Engineer: The target is an ABM domain-containing protein from Pseudoalteromonas.

Target sequence: MSTNYVEIATFKLANGVTEADFLEQNEHFMAYIKAQPGLLYRSVSKHADSGVYTDLVYWNTLDDAKRVQAAFEHEPVCQQFAALIDKDSLSLALTEVVAQTPCSE

Starting nanobody, numbered sequentially: QVQLQESGGGLVQAGGSLRLSCAASGNTFFIDYTGWYRQAPGKEREFVAGIQNRRTNYADSVKGRFTISRDNAKNTVYLQMNSLKPEDTAVYYCAAKLVYEEYDYWGQGTQVTVSS

Co-folded model of the target and the binder:
Amino acid sequence: MSTNYVEIATFKLANGVTEADFLEQNEHFMAYIKAQPGLLYRSVSKHADSGVYTDLVYWNTLDDAKRVQAAFEHEPVCQQFAALIDKDSLSLALTEVVAQTPCSE
Amino acid sequence: QVQLQESGGGLVQAGGSLRLSCAASGNTFFIDYTGWYRQAPGKEREFVAGIQNRRTNYADSVKGRFTISRDNAKNTVYLQMNSLKPEDTAVYYCAAKLVYEEYDYWGQGTQVTVSS
Repeated sequence: MSTNYVEIATFKLANGVTEADFLEQNEHFMAYIKAQPGLLYRSVSKHADSGVYTDLVYWNTLDDAKRVQAAFEHEPVCQQFAALIDKDSLSLALTEVVAQTPCSE
Repeated sequence: QVQLQESGGGLVQAGGSLRLSCAASGNTFFIDYTGWYRQAPGKEREFVAGIQNRRTNYADSVKGRFTISRDNAKNTVYLQMNSLKPEDTAVYYCAAKLVYEEYDYWGQGTQVTVSS
């Protein structure tokens, strides 16, 4: 009986980074995150008018989310993904899931 | 893990200016909040200024004189202190909190002394 958590990141791409560059690196990051214990679901969407991306990651437990957050300190694929983000535009939240449809397995 | 190092303190005459720096290392991508606090001898540590996302807030005693800002390329948060008063004399500490962590990370502090 674990409380699920969702990470919510909104951001624009760093200066000079194209969506194609971002999506290419996102493929590498996706491969990494799929292998992480506790991942339930991830999607990245874009608001067409503003160019703001929303990255939603659902985790089985808070500890699962924290472990992957800690990985950004040293893991190259995480750092490479983070480098494509305009950090001045970045908003991060980690919230408890209090209602959801069941996740596919 | 986040490590914070303050710098820029020193002795300055009343009415002068200083800029403090708080350089962060470690897992800086997930820093949610960074703030400046100060502690004068014999007093409790008090809030000075904070920045979260792009929002800033200030203690009433420094509003209009101090400005907090952030340079994400350098992983550094600044406190620009103008119109300094002897009452601003204190050790200034930088603190940061990661997303959804309950405890703050603290620097070692930097002394600011404002002479009359």

All structures and binding outcomes here are computed predictions rather than measurements.

The first candidate is D32N+Y100S. Binder D32 in CDR1 grazes target L92, while Y100 in CDR3 rests on target Y5, L62 and L94. What happens?

Analyst: It is expected to be a stronger binder and becomes the template. N32 hydrogen-bonds to the target's L92 backbone, and S100 contacts target K66 and hydrogen-bonds to Q69. Binder N53 gains hydrogen bonds to target S91 and the L92 backbone, though binder R54 loses its bond to the D88 backbone. Neutral polar groups may suit this exposed strand, but either mutation could be responsible.

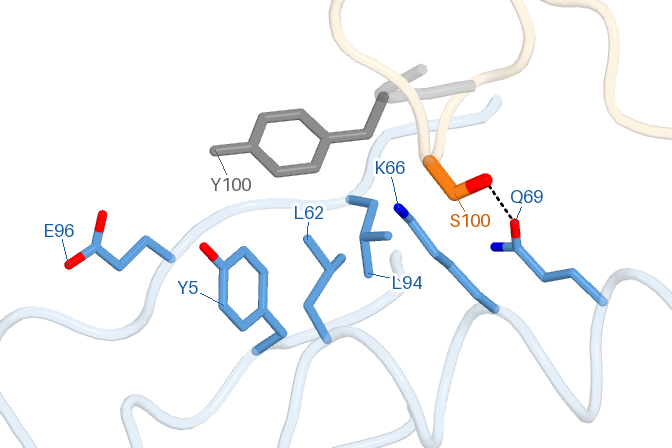
Y100S near target Y5, L62, K66, Q69 and L94, with the old side chain gray, the new one orange and the target blue. Here and below, any dashes link polar atoms that lie close in one sampled model; the text counts only contacts that most of the models share.

Engineer: How about N27D+R54Y? Binder N27 in CDR1 lies against target E73 and hydrogen-bonds to the Q69 backbone; R54 in CDR2 touches target S89.

Analyst: We expect a weaker binder. Y54 hydrogen-bonds to the target backbone from K87 to L90, but D27 loses the Q69 bond. Placing a negative charge beside target E73 may outweigh the tyrosine's gains.

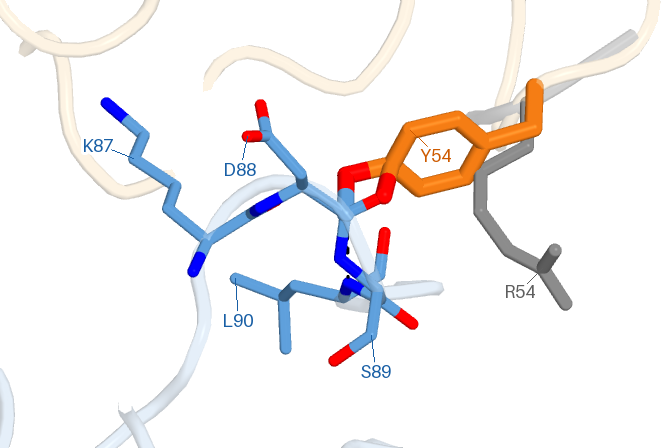
R54Y beside target K87, D88, S89 and L90.

Engineer: And G26S+N27Q? Binder G26 only brushes target E73, next to N27 with its bond to Q69.

Analyst: This is expected to be a much weaker binder. S26 has no lasting contact, and Q27 merely skims target F72, E73, Q79 and A82. Binder T28 gains bonds to target K87, while N53 loses its bond to L92. The longer amide probably misses the backbone that asparagine reaches.

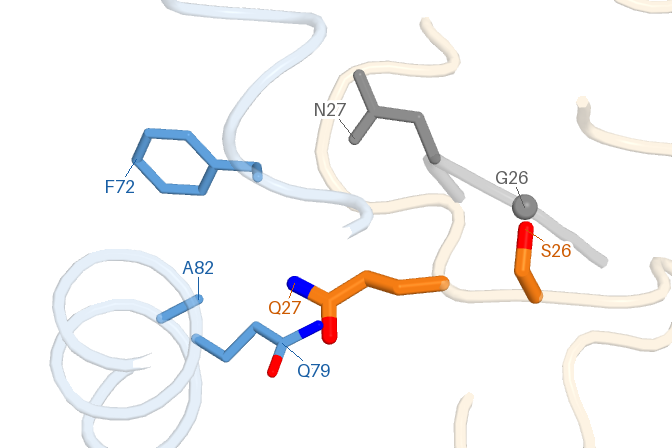
G26S+N27Q near target F72, Q79 and A82, with the old binder laid onto the new pose.

Engineer: What about G26R+F30T+S100N? Besides G26 near target E73 and S100 at K66 and Q69, this changes CDR1's F30, which sits against target Q69, F72 and L92.

Analyst: A far weaker binder is expected, with no reliable placement on the target. Losing a ring from that largely hydrophobic patch is a plausible cause, though the mutations are not separated.

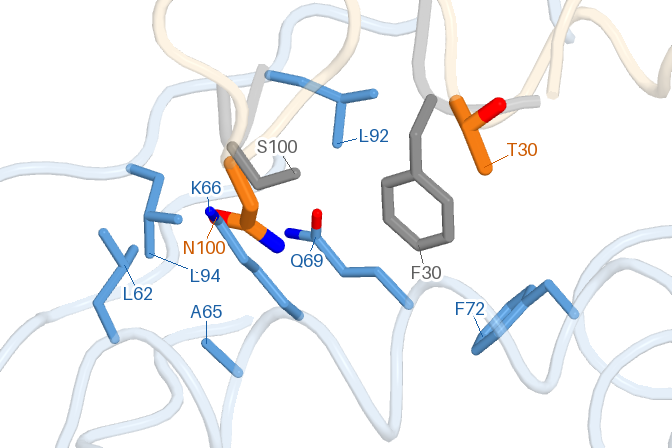
F30T and S100N near target K66, Q69, F72 and L92, with the variant laid onto the earlier design's pose.

Engineer: Take F30I alone, at that same patch of target Q69, F72 and L92.

Analyst: It too is expected to bind much more weakly, and its pose is uncertain. Hydrophobicity alone seems insufficient: the short, branched isoleucine probably cannot cover what a flat ring does.

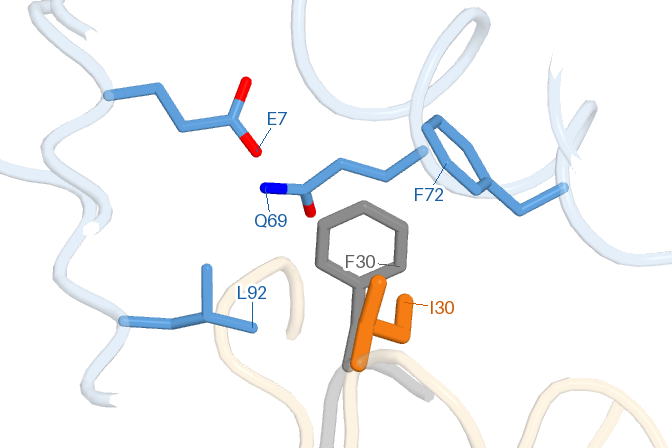
F30I with target E7, Q69, F72 and L92.

Engineer: What does F29L+N53G do? Binder F29 in CDR1 nestles among target F72, A82, K87 and L90, and N53 in CDR2 bonds to target S91 and L92.

Analyst: The expectation is a weaker binder. L29 keeps only target F72 and L90, G53 makes no stable contact, and binder V99 leaves target A93. A new bond from the binder's N27 backbone to target E73 does not appear to offset the poorer filling and lost strand bonds.

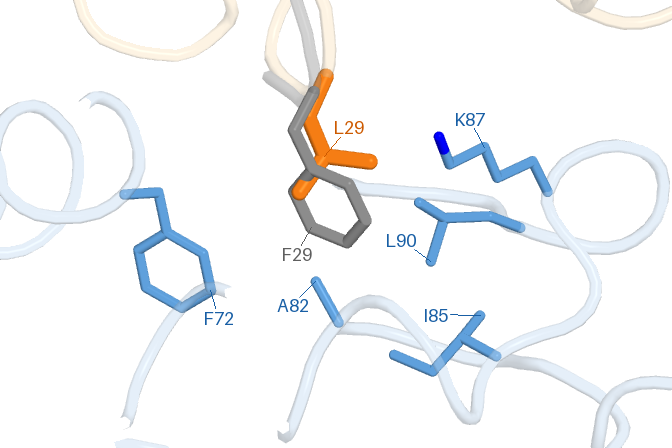
F29L among target F72, A82, I85, K87 and L90.

Engineer: And F30W, replacing the ring against target Q69, F72 and L92?

Analyst: That is expected to be a stronger binder, and it is the new template. W30 keeps those contacts, reaches target E7 and hydrogen-bonds to the Q69 backbone. The indole likely helps by offering both a broader face and an NH donor.

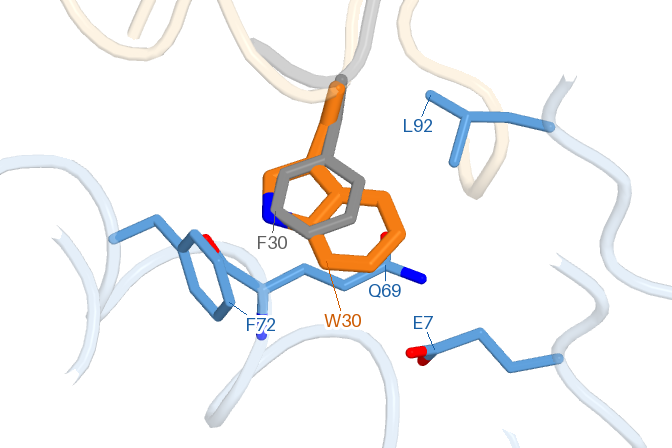
F30W with target E7, Q69, F72 and L92.

Engineer: What about F29P? In this template, F29 contacts target F72, A82, I85 and L90.

Analyst: We expect a much weaker binder, for which no dependable pose emerges. Proline probably leaves that hydrophobic pocket empty and may also distort CDR1.

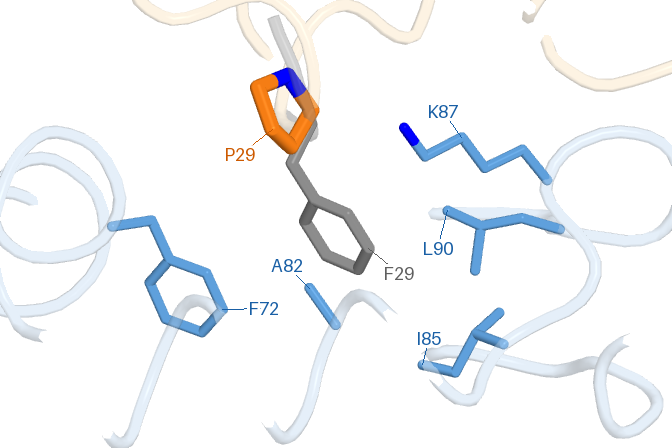
F29P near target F72, A82, I85, K87 and L90.

Engineer: Consider N27W+F29I+W30M. These binder residues currently hold target Q69 and E73, the F72 pocket, and the E7, Q69, F72 and L92 patch, respectively.

Analyst: A much weaker binder is expected, again without a trustworthy pose. Removing both rings likely undermines the interface's core, although W27 could contribute.

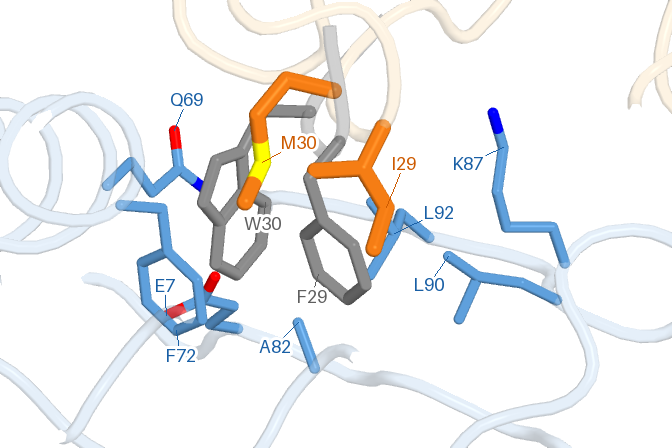
F29I and W30M near target Q69, F72, A82, L90 and L92.

Engineer: How does F29R fare in the pocket of target F72, A82, I85 and L90?

Analyst: It is expected to be far weaker as a binder. R29 touches only target F72, and binder N32 and V99 both lose their hold on target L92. A charged group is presumably unwelcome here, and the disturbance seems to spread to the strand.

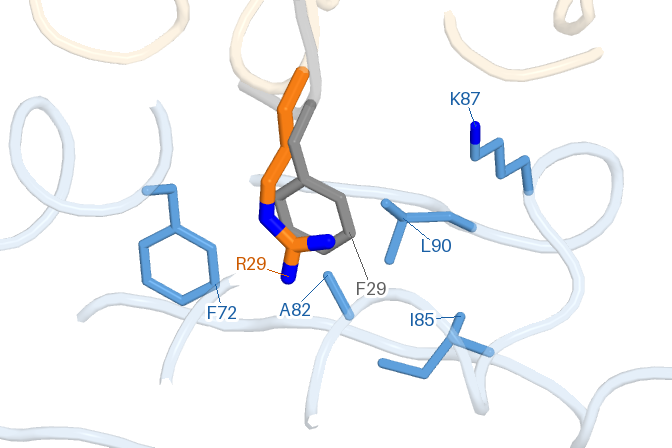
F29R near target F72, A82, I85, K87 and L90.

Engineer: What of Y33F+D104P? Neither Y33 in CDR1 nor D104 in CDR3 consistently touches the target.

Analyst: The result is expected to be a stronger binder, so both enter the template. Neither new residue makes a lasting contact, and binder N53 loses its hydrogen bond to target S91. The contacts do not explain the gain; an effect on loop shape is only a guess.

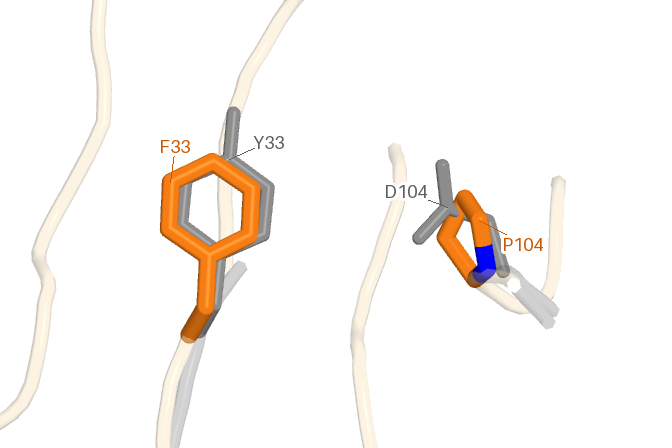
Y33F+D104P, with no target residue close enough to draw.

Engineer: And F29Y+N53R+V99L? Binder F29 fills its pocket, N53 touches target S91 and bonds to the L92 backbone, and V99 in CDR3 lies on target L92 and A93.

Analyst: We expect a much weaker binder, in a shifted pose. Y29 contacts target K87 in place of I85, R53 moves to target D88 and L90, and L99 to L90 and L92. Binder N27 loses target Q69 and E73, and W30 loses E7. The added bulk may push the loops out of register.

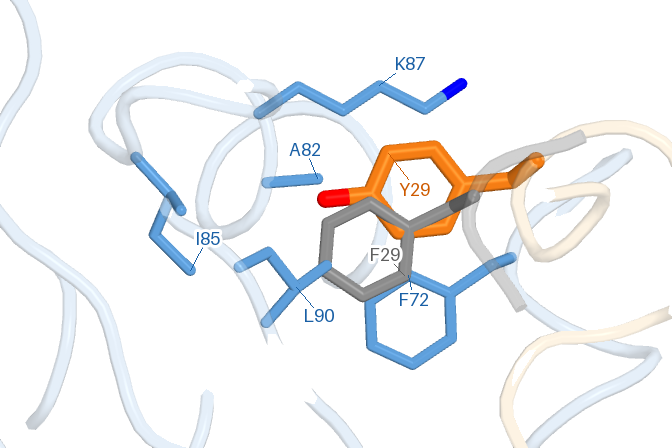
F29Y among target F72, A82, I85, K87 and L90.

Engineer: Suppose W30F+N32D+S100Y restores those starting residues. At present W30 bonds to target Q69, N32 to L92, and S100 to Q69 beside K66.

Analyst: That is expected to be a far weaker binder. F30 retains only its packing against target Q69 and F72, and D32 hardly reaches L92. Y100 spreads across target E7, A65, K66, Q69 and L94, but this apparently cannot replace the lost backbone bonds. Aspartate lacks asparagine's donor group.

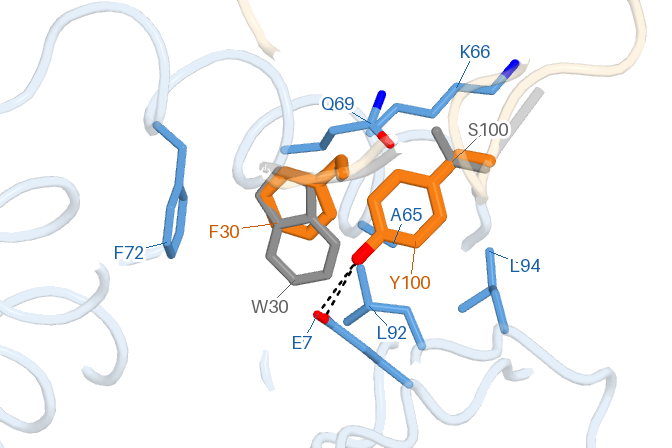
S100Y and W30F near target E7, K66, Q69, F72, L92 and L94.

Engineer: What about N27F+N53E+V99S? Binder N27 holds target Q69 and E73, N53 holds S91 and L92, and V99 covers L92 and A93.

Analyst: The expectation is a much weaker binder. F27 leans on target F72 and E73, and E53 on S91, but both backbone bonds vanish. S99 trades its strand packing for a bond to target Q69. Any of these losses could matter.

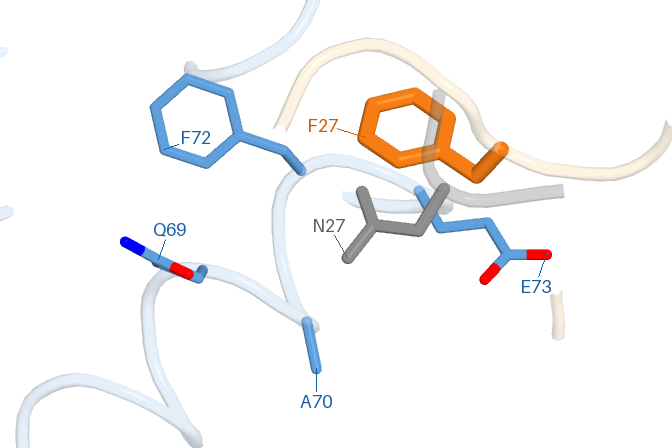
N27F near target Q69, A70, F72 and E73.

Engineer: And G26Q+R54L+E101D? Binder G26 grazes target E73, R54 rests on S89, and E101 in CDR3 is in faint contact with K66.

Analyst: This is expected to be a stronger binder and takes over as the template. Q26 and L54 make much the same contacts as their predecessors, while D101 forms a salt bridge with target K66. Binder N53 regains its S91 bond, and N27 swaps its Q69 bond for one from its own backbone to target E73. The shorter acid may position the charge better, though it is not tested alone.

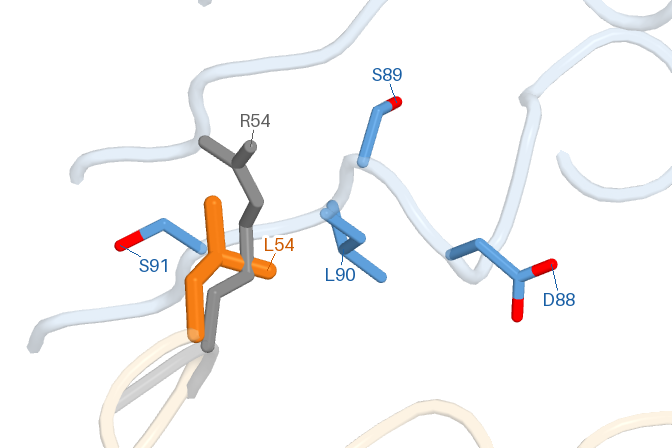
R54L beside target D88, S89, L90 and S91.

Engineer: How about Q26Y+N32W? Binder Q26 skims target E73, and N32 bonds to the L92 backbone.

Analyst: A much weaker binder is expected. Y26 settles against target E73, and W32 both bonds to and packs against L92. However, binder N27 loses its bond to target E73, and framework N75 its bond to target K87. The large rings may unseat neighboring contacts.

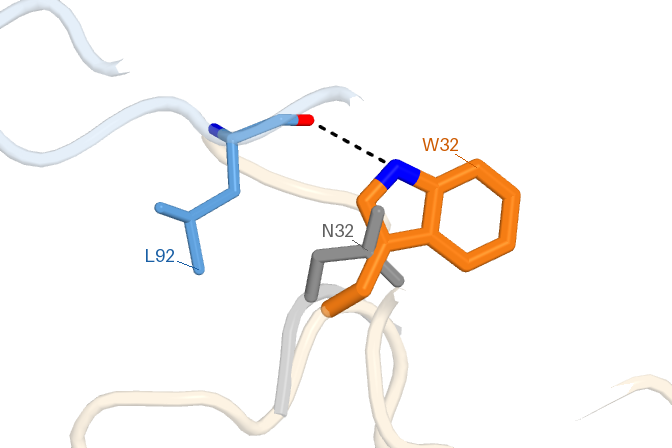
N32W beside target L92.

Engineer: What happens with N27K+N32Q? Binder N27 packs and bonds with target E73, and N32 bonds to L92.

Analyst: It is expected to be a weaker binder. Q32 preserves the bond, but K27 scarcely meets target E73 despite their opposite charges. Asparagine's compact fit seems more useful here than a positive charge.

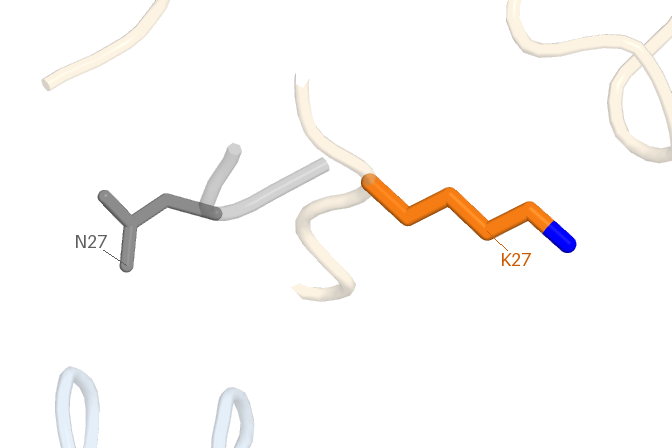
N27K, with the old binder laid onto the new pose and no target residue close enough to draw.

Engineer: And S100L? The binder's serine touches target K66 and hydrogen-bonds to Q69.

Analyst: We expect a weaker binder. L100 contacts target E7, L62, A65, K66, Q69 and L94, and its backbone bonds to Q69. Yet binder D101 exchanges its K66 salt bridge for a bond to target Q69, and V99 loses target L94. The extra bulk probably displaces its neighbors.

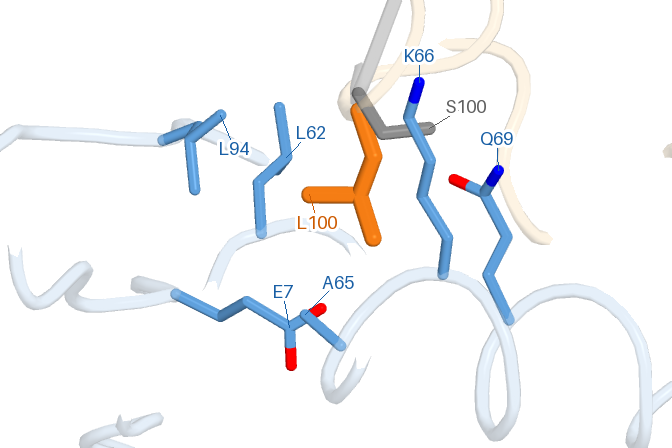
S100L among target E7, L62, A65, K66, Q69 and L94.

Engineer: Which design comes out best, and what does this target want?

Analyst: The best carries G26Q+F30W+D32N+Y33F+R54L+Y100S+E101D+D104P. It is expected to be a far stronger binder than the start, with a confidently predicted interface.

Its sequence: QVQLQESGGGLVQAGGSLRLSCAASQNTFWINFTGWYRQAPGKEREFVAGIQNLRTNYADSVKGRFTISRDNAKNTVYLQMNSLKPEDTAVYYCAAKLVSDEYPYWGQGTQVTVSS

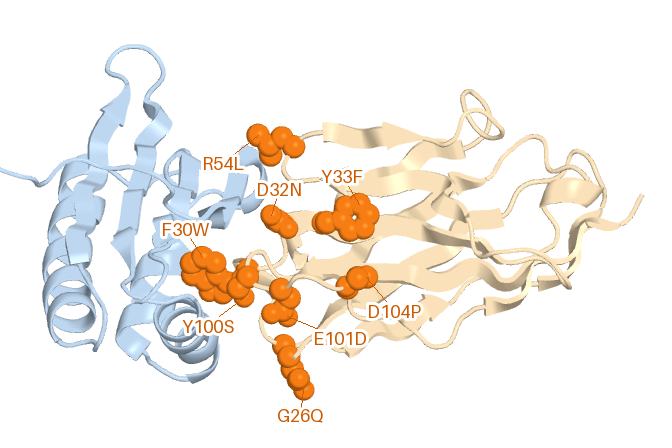
The whole final complex, with the target pale blue, the binder pale orange and side chains that differ from the start as orange spheres.

Analyst: The predictions favor an aromatic core in CDR1: F29 in the pocket of target F72, A82, I85 and L90, and W30 against target Q69, F72 and L92. Around it they favor compact amides, with binder N27 at target E73, and N32 and N53 bonding to the target's L92 backbone. Framework N72 and N75 hold the target's K87 and D88 region.

In CDR3, they favor V99 on target L92 to L94, a small polar S100 at target Q69, and an acidic D101 facing target K66. Binder F33 and P104 come with a predicted gain but no direct contact.

They disfavor nonaromatic residues at binder positions 29 and 30, charges at 27, and bulk at 32 or 100, though much of this evidence comes from combined mutations. Extra contacts tend not to pay when they displace the existing hydrogen bonds or the salt bridge.